# A nanobody against the flagellar brake protein YcgR

The target is the flagellar brake protein YcgR from Thauera aminoaromatica.

Target sequence: MAELSTPSPASPAPLDGGRGDELEKFTLRGARQILQLLQDLITHRGLITAHTGGGHSFMTAVLKVDEERGRVVLDPSPDPQANRRALAAPRLTCVTQLDGIRIQFPLVGLGEGQDKGRPALFAPLPAEMLRLQRREFYRLQVPLAHELSCLLKAEDLARKPVEVSARVIDIGAGGVAVVVPTGAAEFVIGGTLPACRLALPDGEPIELDLEVRNLNRQTQRNGTEQLRVGLRFAALPRAADTRIQRYIFKTERALNAKARGGL

Starting nanobody (VHH): QVQLVESGGGMVQPGGSLRLSCAASGFTFRYYAMSWVRRAPGKGPEWVSYISPLAGSKEYADSVKGRFTISRDNAKNTLYLQMNSLKPEDTALYYCARDIDLWRAGKFDIWGQGTQVTVSS

Modelled complex:
């Protein structure tokens, strides 16, 4: 089955929507908004990756929105095993893009049947749809040469203040990921680090509050252990947001020019 | 240069079989539903069959159900119609058509030039 080996590289894995707090402002819940966005997917021929769990997915498309019955009509897979997995799944997580806008939505209660002799998969309209512009999900991998750093105002094991200078490894509109030596400070998921300072190349460091979102231990080649800390911007002033977006834009342009041979 | 080119037509006796092909170029084939439409001598166009963009859904006109099979190969940008148990009434110029309505046949923006199928004794 040669055609099944070419998935779209623009259809990344689902975003983590478990709590959904940080994504809530990008979530559509109005029935009319949801109907319009689904119609846009139909009009623009949006291909959808439907994730069934366990690392499995299949390609589909919205063929129709049936307003009268309150349901969407999906293109079944030509692979019967994919259809069986989809029907057995408690939900499908659908991911697609439309003109650089990332769209993600759950479908529950998936069934199969026919509409006027045409077989299809059916589900009730989603109760919500996530709609993100590129800047709202994009994370720039920071070049080492930039030596971008963030001064974290954290606490040690004894709850005493410590300052940790952390290297920024990626940055986006919503936060940064940094690395620190294991044991440099105590980090708690959900904890807030007030008055941290993000050093960008083009001016004074930005003062901002950070919330710890994830922690991953890593062992480097020389045996040194470090901690990758995912940090969300808790409240980001507009001027700071503008500077961060400008840094991302300039750096991405420079990296793209190098990739095309404009070293 | 959006293009659809049909082939595989010909003359066949009643009860015979033919396989039509339609080569698509100049657009992303897997994004579109496709249809076969036929025009018999002295008649208007008649929709024959539909296939969804990812080939999961197919539909047939009542006059051809059980005898015709639509398929597509999205890696080769090709649409097919397998026609079995052909009848004189199937004599027509067969077109493949790009369907801009993903779910209903009836809004075709690009057509091929057609391939003739003649079923006679």
């Amino acid at each position: 089955m040669a055609e099944l080996s070419t998935p779209s590289p623009a259809s990344p894995a689902p975003l983590d929507g478990g709590r959904g707090d940080e994504l809530e402002k990008f979530t559509l819940r109005g029935a009319r908004q949801i109907l319009q966005l689904l119609q846009d997917l139909i009009t623009h021929r949006g291909l959808i990756t439907a994730h069934t769990g366990g690392g499995h997915s299949f390609m589909t498309a919205v063929l129709k929105v049936d307003e009268e019955r309150g349901r969407v009509v999906l293109d079944p897979s030509p692979d019967p095993q994919a259809n069986r997995r989809a029907l057995a799944a408690p939900r499908l997580t659908c991911v697609t893009q439309l003109d650089g806008i990332r769209i993600q939505f759950p479908l529950v209660g998936l069934g199969e049947g026919q509409d006027k002799g045409r077989p299809a998969l059916f589900a009730p309209l989603p109760a919500e749809m996530l709609r993100l512009q590129r800047r709202e999900f994009y994370r720039l991998q920071v070049p080492l040469a930039h030596e971008l750093s963030c001064l974290l105002k954290a606490e040690d094991l004894a709850r005493k203040p410590v300052e940790v200078s952390a290297r920024v490894i990626d940055i986006g509109a919503g936060g940064v990921a940094v690395v620190v030596p294991t044991g440099a400070a105590e980090f708690v998921i959900g904890g807030t680090l007030p008055a941290c300072r993000l050093a960008l190349p083009d001016g004074e460091p930005i003062e901002l509050d950070l919330e710890v979102r994830n922690l991953n231990r890593q062992t480097q080649r020389n045996g040194t252990e470090q901690l990758r800390v995912g940090l969300r911007f808790a409240a980001l002033p507009r001027a700071a947001d503008t500077r961060i977006q400008r840094y991302i834009f300039k750096t991405e342009r420079a990296l793209n020019a190098k990739a095309r041979g404009g070293l | 240069q959006v293009q659809l080119v049909e082939s595989g037509g010909g003359m066949v006796q009643p009860g015979g079989s033919l396989r039509l092909s339609c080569a698509a170029s100049g657009f992303t084939f897997r994004y579109y539903a496709m249809s076969w439409v036929r025009r018999a001598p002295g008649k208007g166009p008649e929709w024959v069959s539909y296939i969804s963009p990812l080939a999961g859904s197919k539909e047939y006109a009542d006059s051809v159900k059980g005898r015709f099979t639509i398929s597509r190969d999205n890696a080769k940008n090709t649409l097919y119609l397998q026609m079995n148990s052909l009848k004189p009434e199937d004599t027509a110029l067969y077109y493949c058509a790009r369907d801009i309505d993903l779910w209903r046949a009836g809004k075709f923006d690009i057509w091929g030039q057609g391939t003739q199928v003649t079923v006679s004794s």

Residues are numbered sequentially along each chain, without an antibody numbering scheme. Every structure and binding effect described here is a computed prediction, and none is an experimental result.

The site on YcgR is formed mainly by strands and loops. It offers nonpolar side chains, including Leu47, Met59, Leu63 and Val73, among the charged residues Arg45, Lys64, Asp75, Asp115 and Arg118. From the nanobody's second binding loop, CDR2, Leu54 rests against target Leu47, Met59 and Thr60, while Ser52 and the nearby backbone form hydrogen bonds to target Asp75. From CDR3, Trp103 lies against target Leu63, Lys64, Val73, Asp115 and Arg118. CDR1 meets target Arg45 and Leu47.

Each round mutates the template, meaning the best design so far, and is judged against it.

## CDR2 beside target Asp75 and Arg118

Round 1 makes G56L, and the modelled interface is about as good as before, so the template is kept. Binder Gly56 uses its backbone to hydrogen-bond to target Asp75. With leucine there, the nanobody docks differently, and the new residue touches target Asp99 and forms a backbone hydrogen bond to it. Because the two designs sit in different arrangements, the tie does not show that leucine fits the original one.

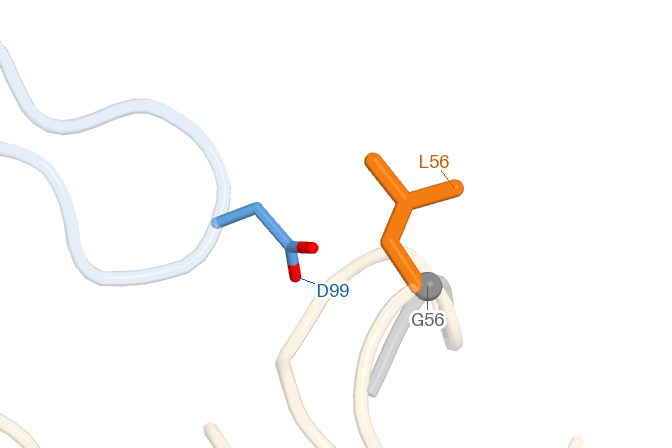
G56L near target Asp99, with the old binder laid onto the new pose, the old side chain in gray, the new one in orange and the target in blue. These views use one predicted model apiece and draw its polar contacts as dashes; the text counts only contacts that most of the models share.

In round 2, E59W gives a poorer predicted binder and is set aside. Binder Glu59 lies against target Arg118 and forms a salt bridge with it, whereas the tryptophan variant cannot be placed on the target with confidence. An indole ring can stack on arginine, but it is bulky and carries no negative charge. Either difference could account for the loss.

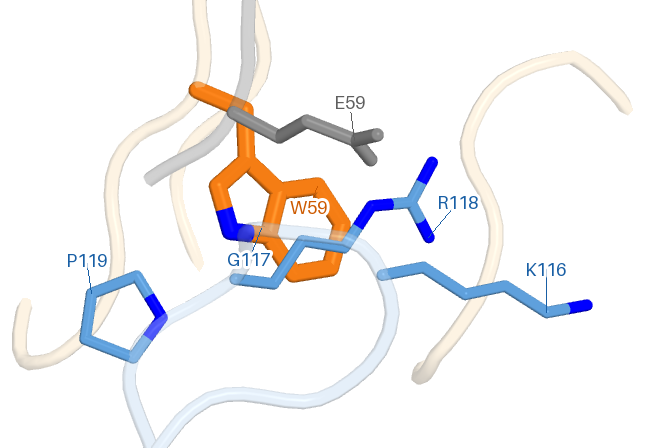
E59W with target Lys116, Gly117, Arg118 and Pro119.

Round 3 tries E59D, and the modelled interface improves. Binder Asp59 keeps both the packing and the salt bridge that glutamate makes with target Arg118, so the contacts alone do not explain the gain. Aspartate is shorter by a methylene group and may hold the same ion pair while giving up less freedom of movement. Together with the tryptophan result, this suggests that the position suits a compact acid. E59D enters the template.

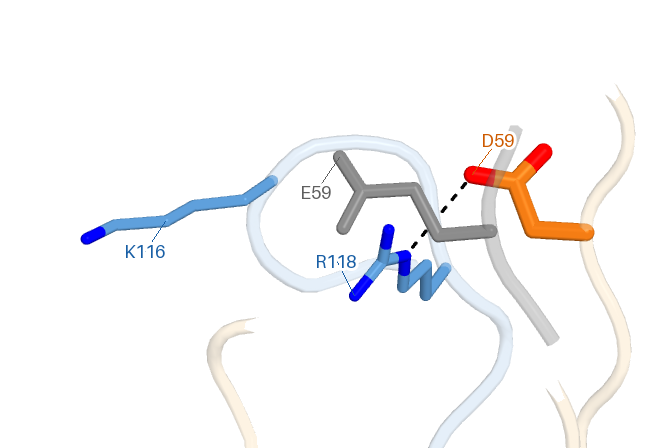
E59D with target Lys116 and Arg118.

## The loops over target Leu63 and Pro78

Round 4 combines A55S in CDR2 with L102W in CDR3, and the modelled interface deteriorates. In the template, binder Ala55 only grazes target Asp75 and Pro78, and binder Leu102 leans on target Arg45. The double mutant has no reliable docked arrangement. A large ring at position 102 may crowd the interface, but its effect cannot be separated from that of the serine. Neither mutation is kept.

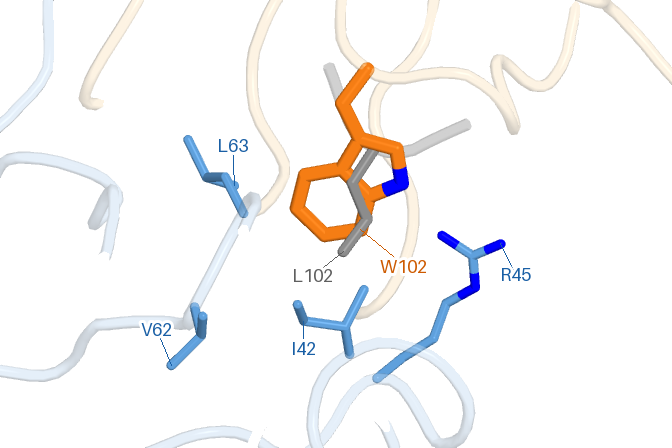
L102W with target Ile42, Arg45, Val62 and Leu63.

With P53A, round 5 yields a far poorer predicted binder. Binder Pro53 makes only glancing contact with target Leu63 and Asp75 in the template, yet the alanine variant finds no convincing placement. Proline restricts the backbone, and here it plausibly shapes the turn that presents its neighbours Ser52 and Leu54 to the target. A residue can therefore matter much more than its own contacts suggest. The proline stays.

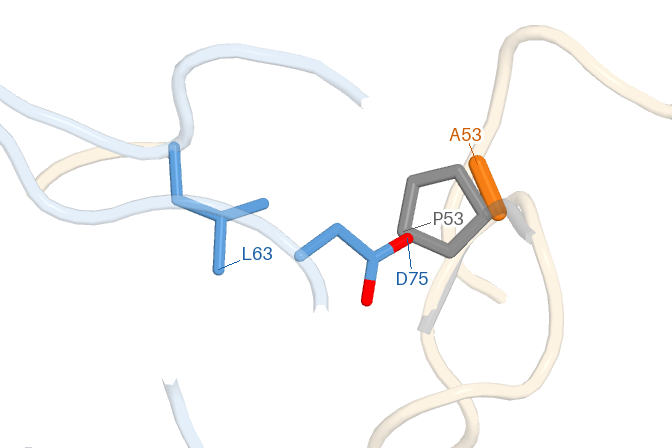
P53A with target Leu63 and Asp75.

Round 6 pairs Y50W with A55Q, and the result is a poorer predicted binder. Binder Trp50 lies against target Arg118 as the tyrosine does, and Gln55 makes fuller contact with target Pro78 than alanine. Binder Thr28 and Arg30 also gain hydrogen bonds to the backbone of target Met1. These added contacts do not explain the decline, and neither mutation can be singled out as its cause. The template is unchanged.

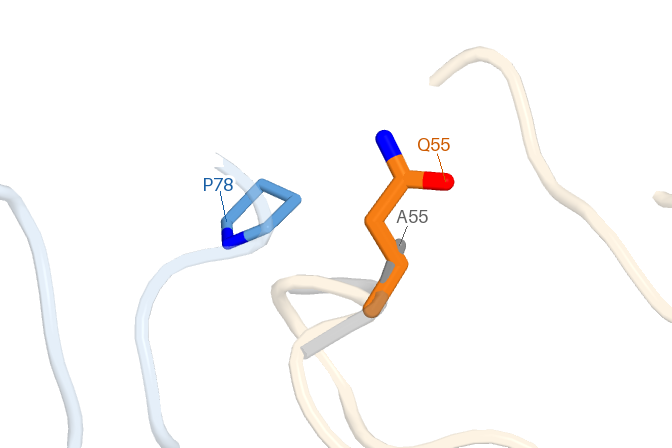
A55Q with target Pro78.

P53F and S57F come together in round 7, where the modelled interface deteriorates. In the template, binder Pro53 sits lightly by target Leu63 and Asp75, while Ser57 touches target Pro119 and hydrogen-bonds to its backbone. The mutant docks another way, with Phe53 against target Glu22, Leu23, Phe26 and Leu132, and Phe57 against target Gly17, Gly18 and Arg19. The rings find surfaces to cover, but apparently these do not make up for the original fit. The result is consistent with a structural role for Pro53, although the lost serine may matter too. Both mutations are dropped.

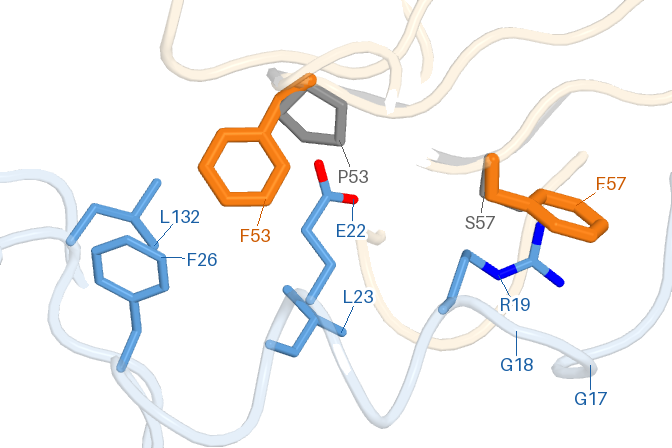
P53F and S57F, with the old binder laid onto the new pose, near target Gly17, Gly18, Arg19, Glu22, Leu23, Phe26 and Leu132.

## Around target Arg45, Pro78 and Arg118

Round 8 joins Y31E in CDR1 with A55G in CDR2 and produces a better predicted binder. Binder Tyr31 contacts target Arg45 and Leu47, whereas Glu31 keeps only Arg45. Gly55 brushes target Asp75 and Pro78 much as alanine does, and binder Trp103 picks up a contact with target Val73 that the preceding template lacks. An acid beside Arg45 may be electrostatically favorable, though no salt bridge appears, and glycine may let the CDR2 turn relax. The credit cannot be divided, and both mutations enter the template.

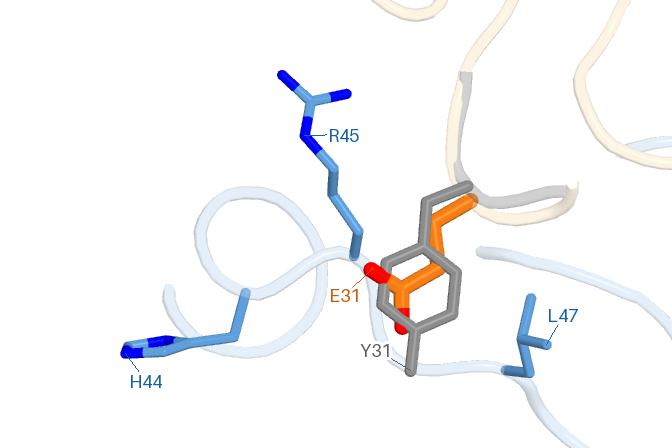
Y31E with target His44, Arg45 and Leu47.

In round 9, A105T improves the modelled interface. Binder Ala105, in CDR3, scarcely reaches target Arg118, while threonine forms a hydrogen bond with it. The small polar side chain probably helps secure an arginine already engaged by binder Tyr50, Asp59 and Trp103. A close approach between the like charges of binder Arg104 and target Lys64 also disappears, which may contribute. A105T is carried forward.

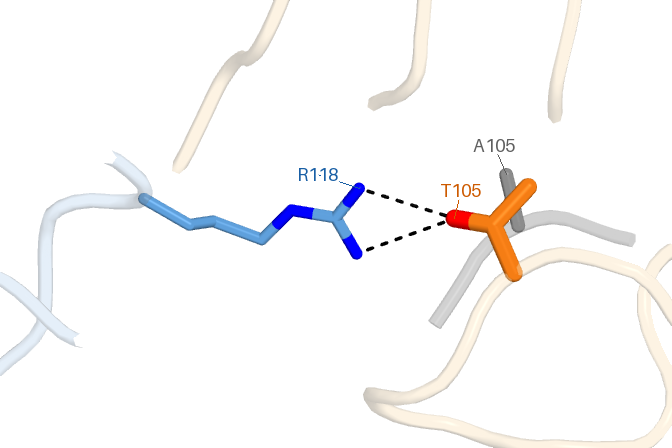
A105T with target Arg118.

Round 10 introduces G55R, and the modelled interface deteriorates sharply. Binder Gly55 has only faint contact with target Asp75 and Pro78, and with arginine the nanobody has no dependable position on the target. The nearby aspartate might seem a natural partner for a positive charge, but the turn may have too little room for a long side chain, or may favor a backbone shape that glycine adopts more easily. The template retains Gly55.

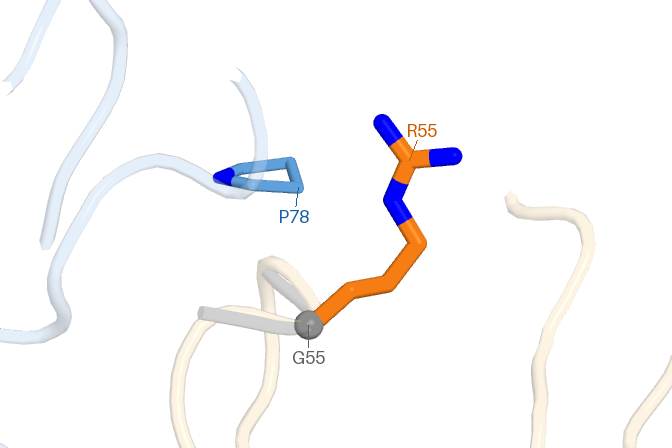
G55R with target Pro78.

Y50E, in round 11, makes a much poorer predicted binder and is discarded. Binder Tyr50 lies against target Arg118, and no trustworthy complex emerges once glutamate replaces it. The likely loss is the broad aromatic surface that supports the arginine. Binder Asp59 already supplies a countercharge, so another acid may add repulsion within the nanobody while removing useful packing.

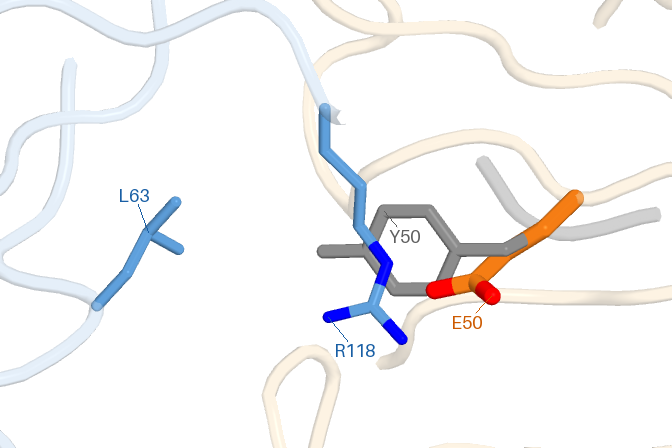
Y50E with target Leu63 and Arg118.

## CDR3 and CDR1 near target Lys64 and Arg45

Round 12 makes R104P, and the design is a far poorer predicted binder. Binder Arg104 has no persistent contact with the target in this template, yet the proline variant cannot be docked with any certainty. The cause probably lies in the loop itself. Proline removes a backbone NH and limits the available conformations, which could disturb the adjacent Trp103 and Thr105. The mutation is not kept.

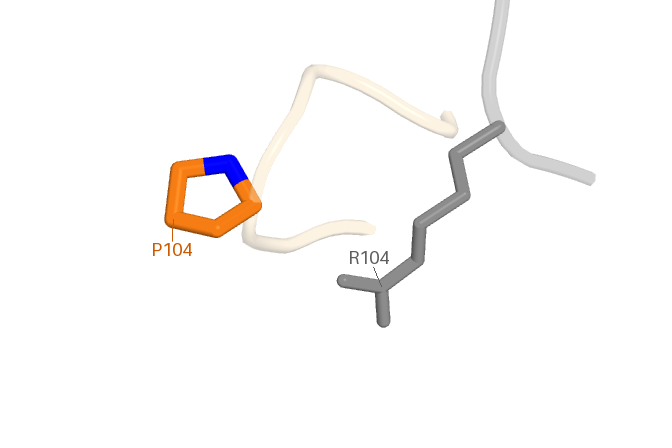
R104P, with the old binder laid onto the new pose and no target residue close enough to be drawn.

With R104D in round 13, the modelled interface improves. Where arginine has no steady partner, binder Asp104 forms a salt bridge with target Lys64. In the starting design, Arg104 sits close to both Lys64 and Lys116 of the target, so reversing its charge appears to suit a positive neighbourhood, without the backbone restriction that proline imposes. R104D joins the template.

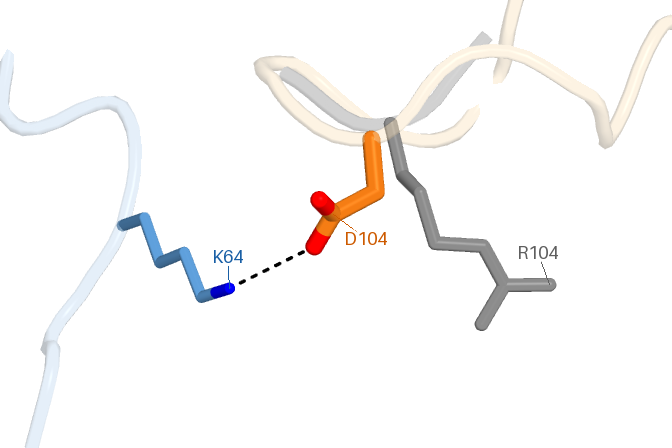
R104D with target Lys64.

Round 14 tests E31D, which leaves predicted binding essentially level. Binder Asp31 rests against target Arg45 just as glutamate does. Elsewhere, binder Tyr32 loses its contact with that arginine and Trp103 loses its hydrogen bond to target Asp115, with no clear overall cost. Shortening the acid brings no benefit here, unlike at position 59, and the template keeps Glu31.

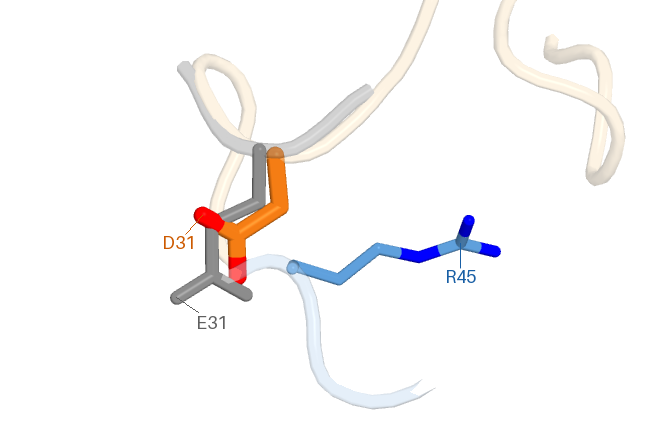
E31D with target Arg45.

## The interface as a whole

The best design is the template from round 13, carrying Y31E, A55G, E59D, R104D and A105T. It is a far better predicted binder than the starting nanobody, and its interface is modelled with confidence.

Final sequence: QVQLVESGGGMVQPGGSLRLSCAASGFTFREYAMSWVRRAPGKGPEWVSYISPLGGSKDYADSVKGRFTISRDNAKNTLYLQMNSLKPEDTALYYCARDIDLWDTGKFDIWGQGTQVTVSS

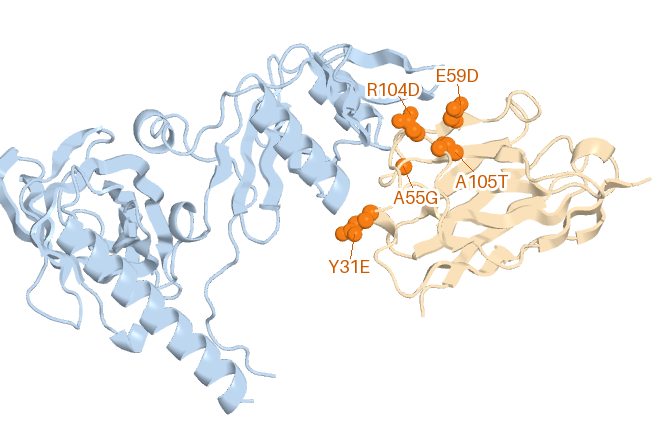
The whole final complex, with the target in pale blue, the binder in pale orange and the side chains that differ from the start as orange spheres.

The predictions favor a binder that covers the nonpolar surface of YcgR with Leu54, Leu102 and Trp103, while Ser52 and the CDR2 backbone hydrogen-bond to target Asp75. The roles of Ser52, Leu54 and Trp103 are inferred from contacts alone, since none is mutated. Target Arg118 is best served by a mixture of binder side chains: a tyrosine ring at 50, a short acid at 59 and a small hydrogen-bonding residue at 105. An acid at binder position 104 complements target Lys64. Either acid is accommodated at 31, beside target Arg45, although the benefit of Glu31 is seen only together with Gly55.

The predictions also favor keeping proline at 53 and a very small residue at 55, probably to preserve the shape of CDR2. They weigh against arginine at 55, tryptophan at 59, proline at 104 and the exchange of the ring at 50 for an acid. Charge matching appears most useful where it leaves existing packing and loop shape intact.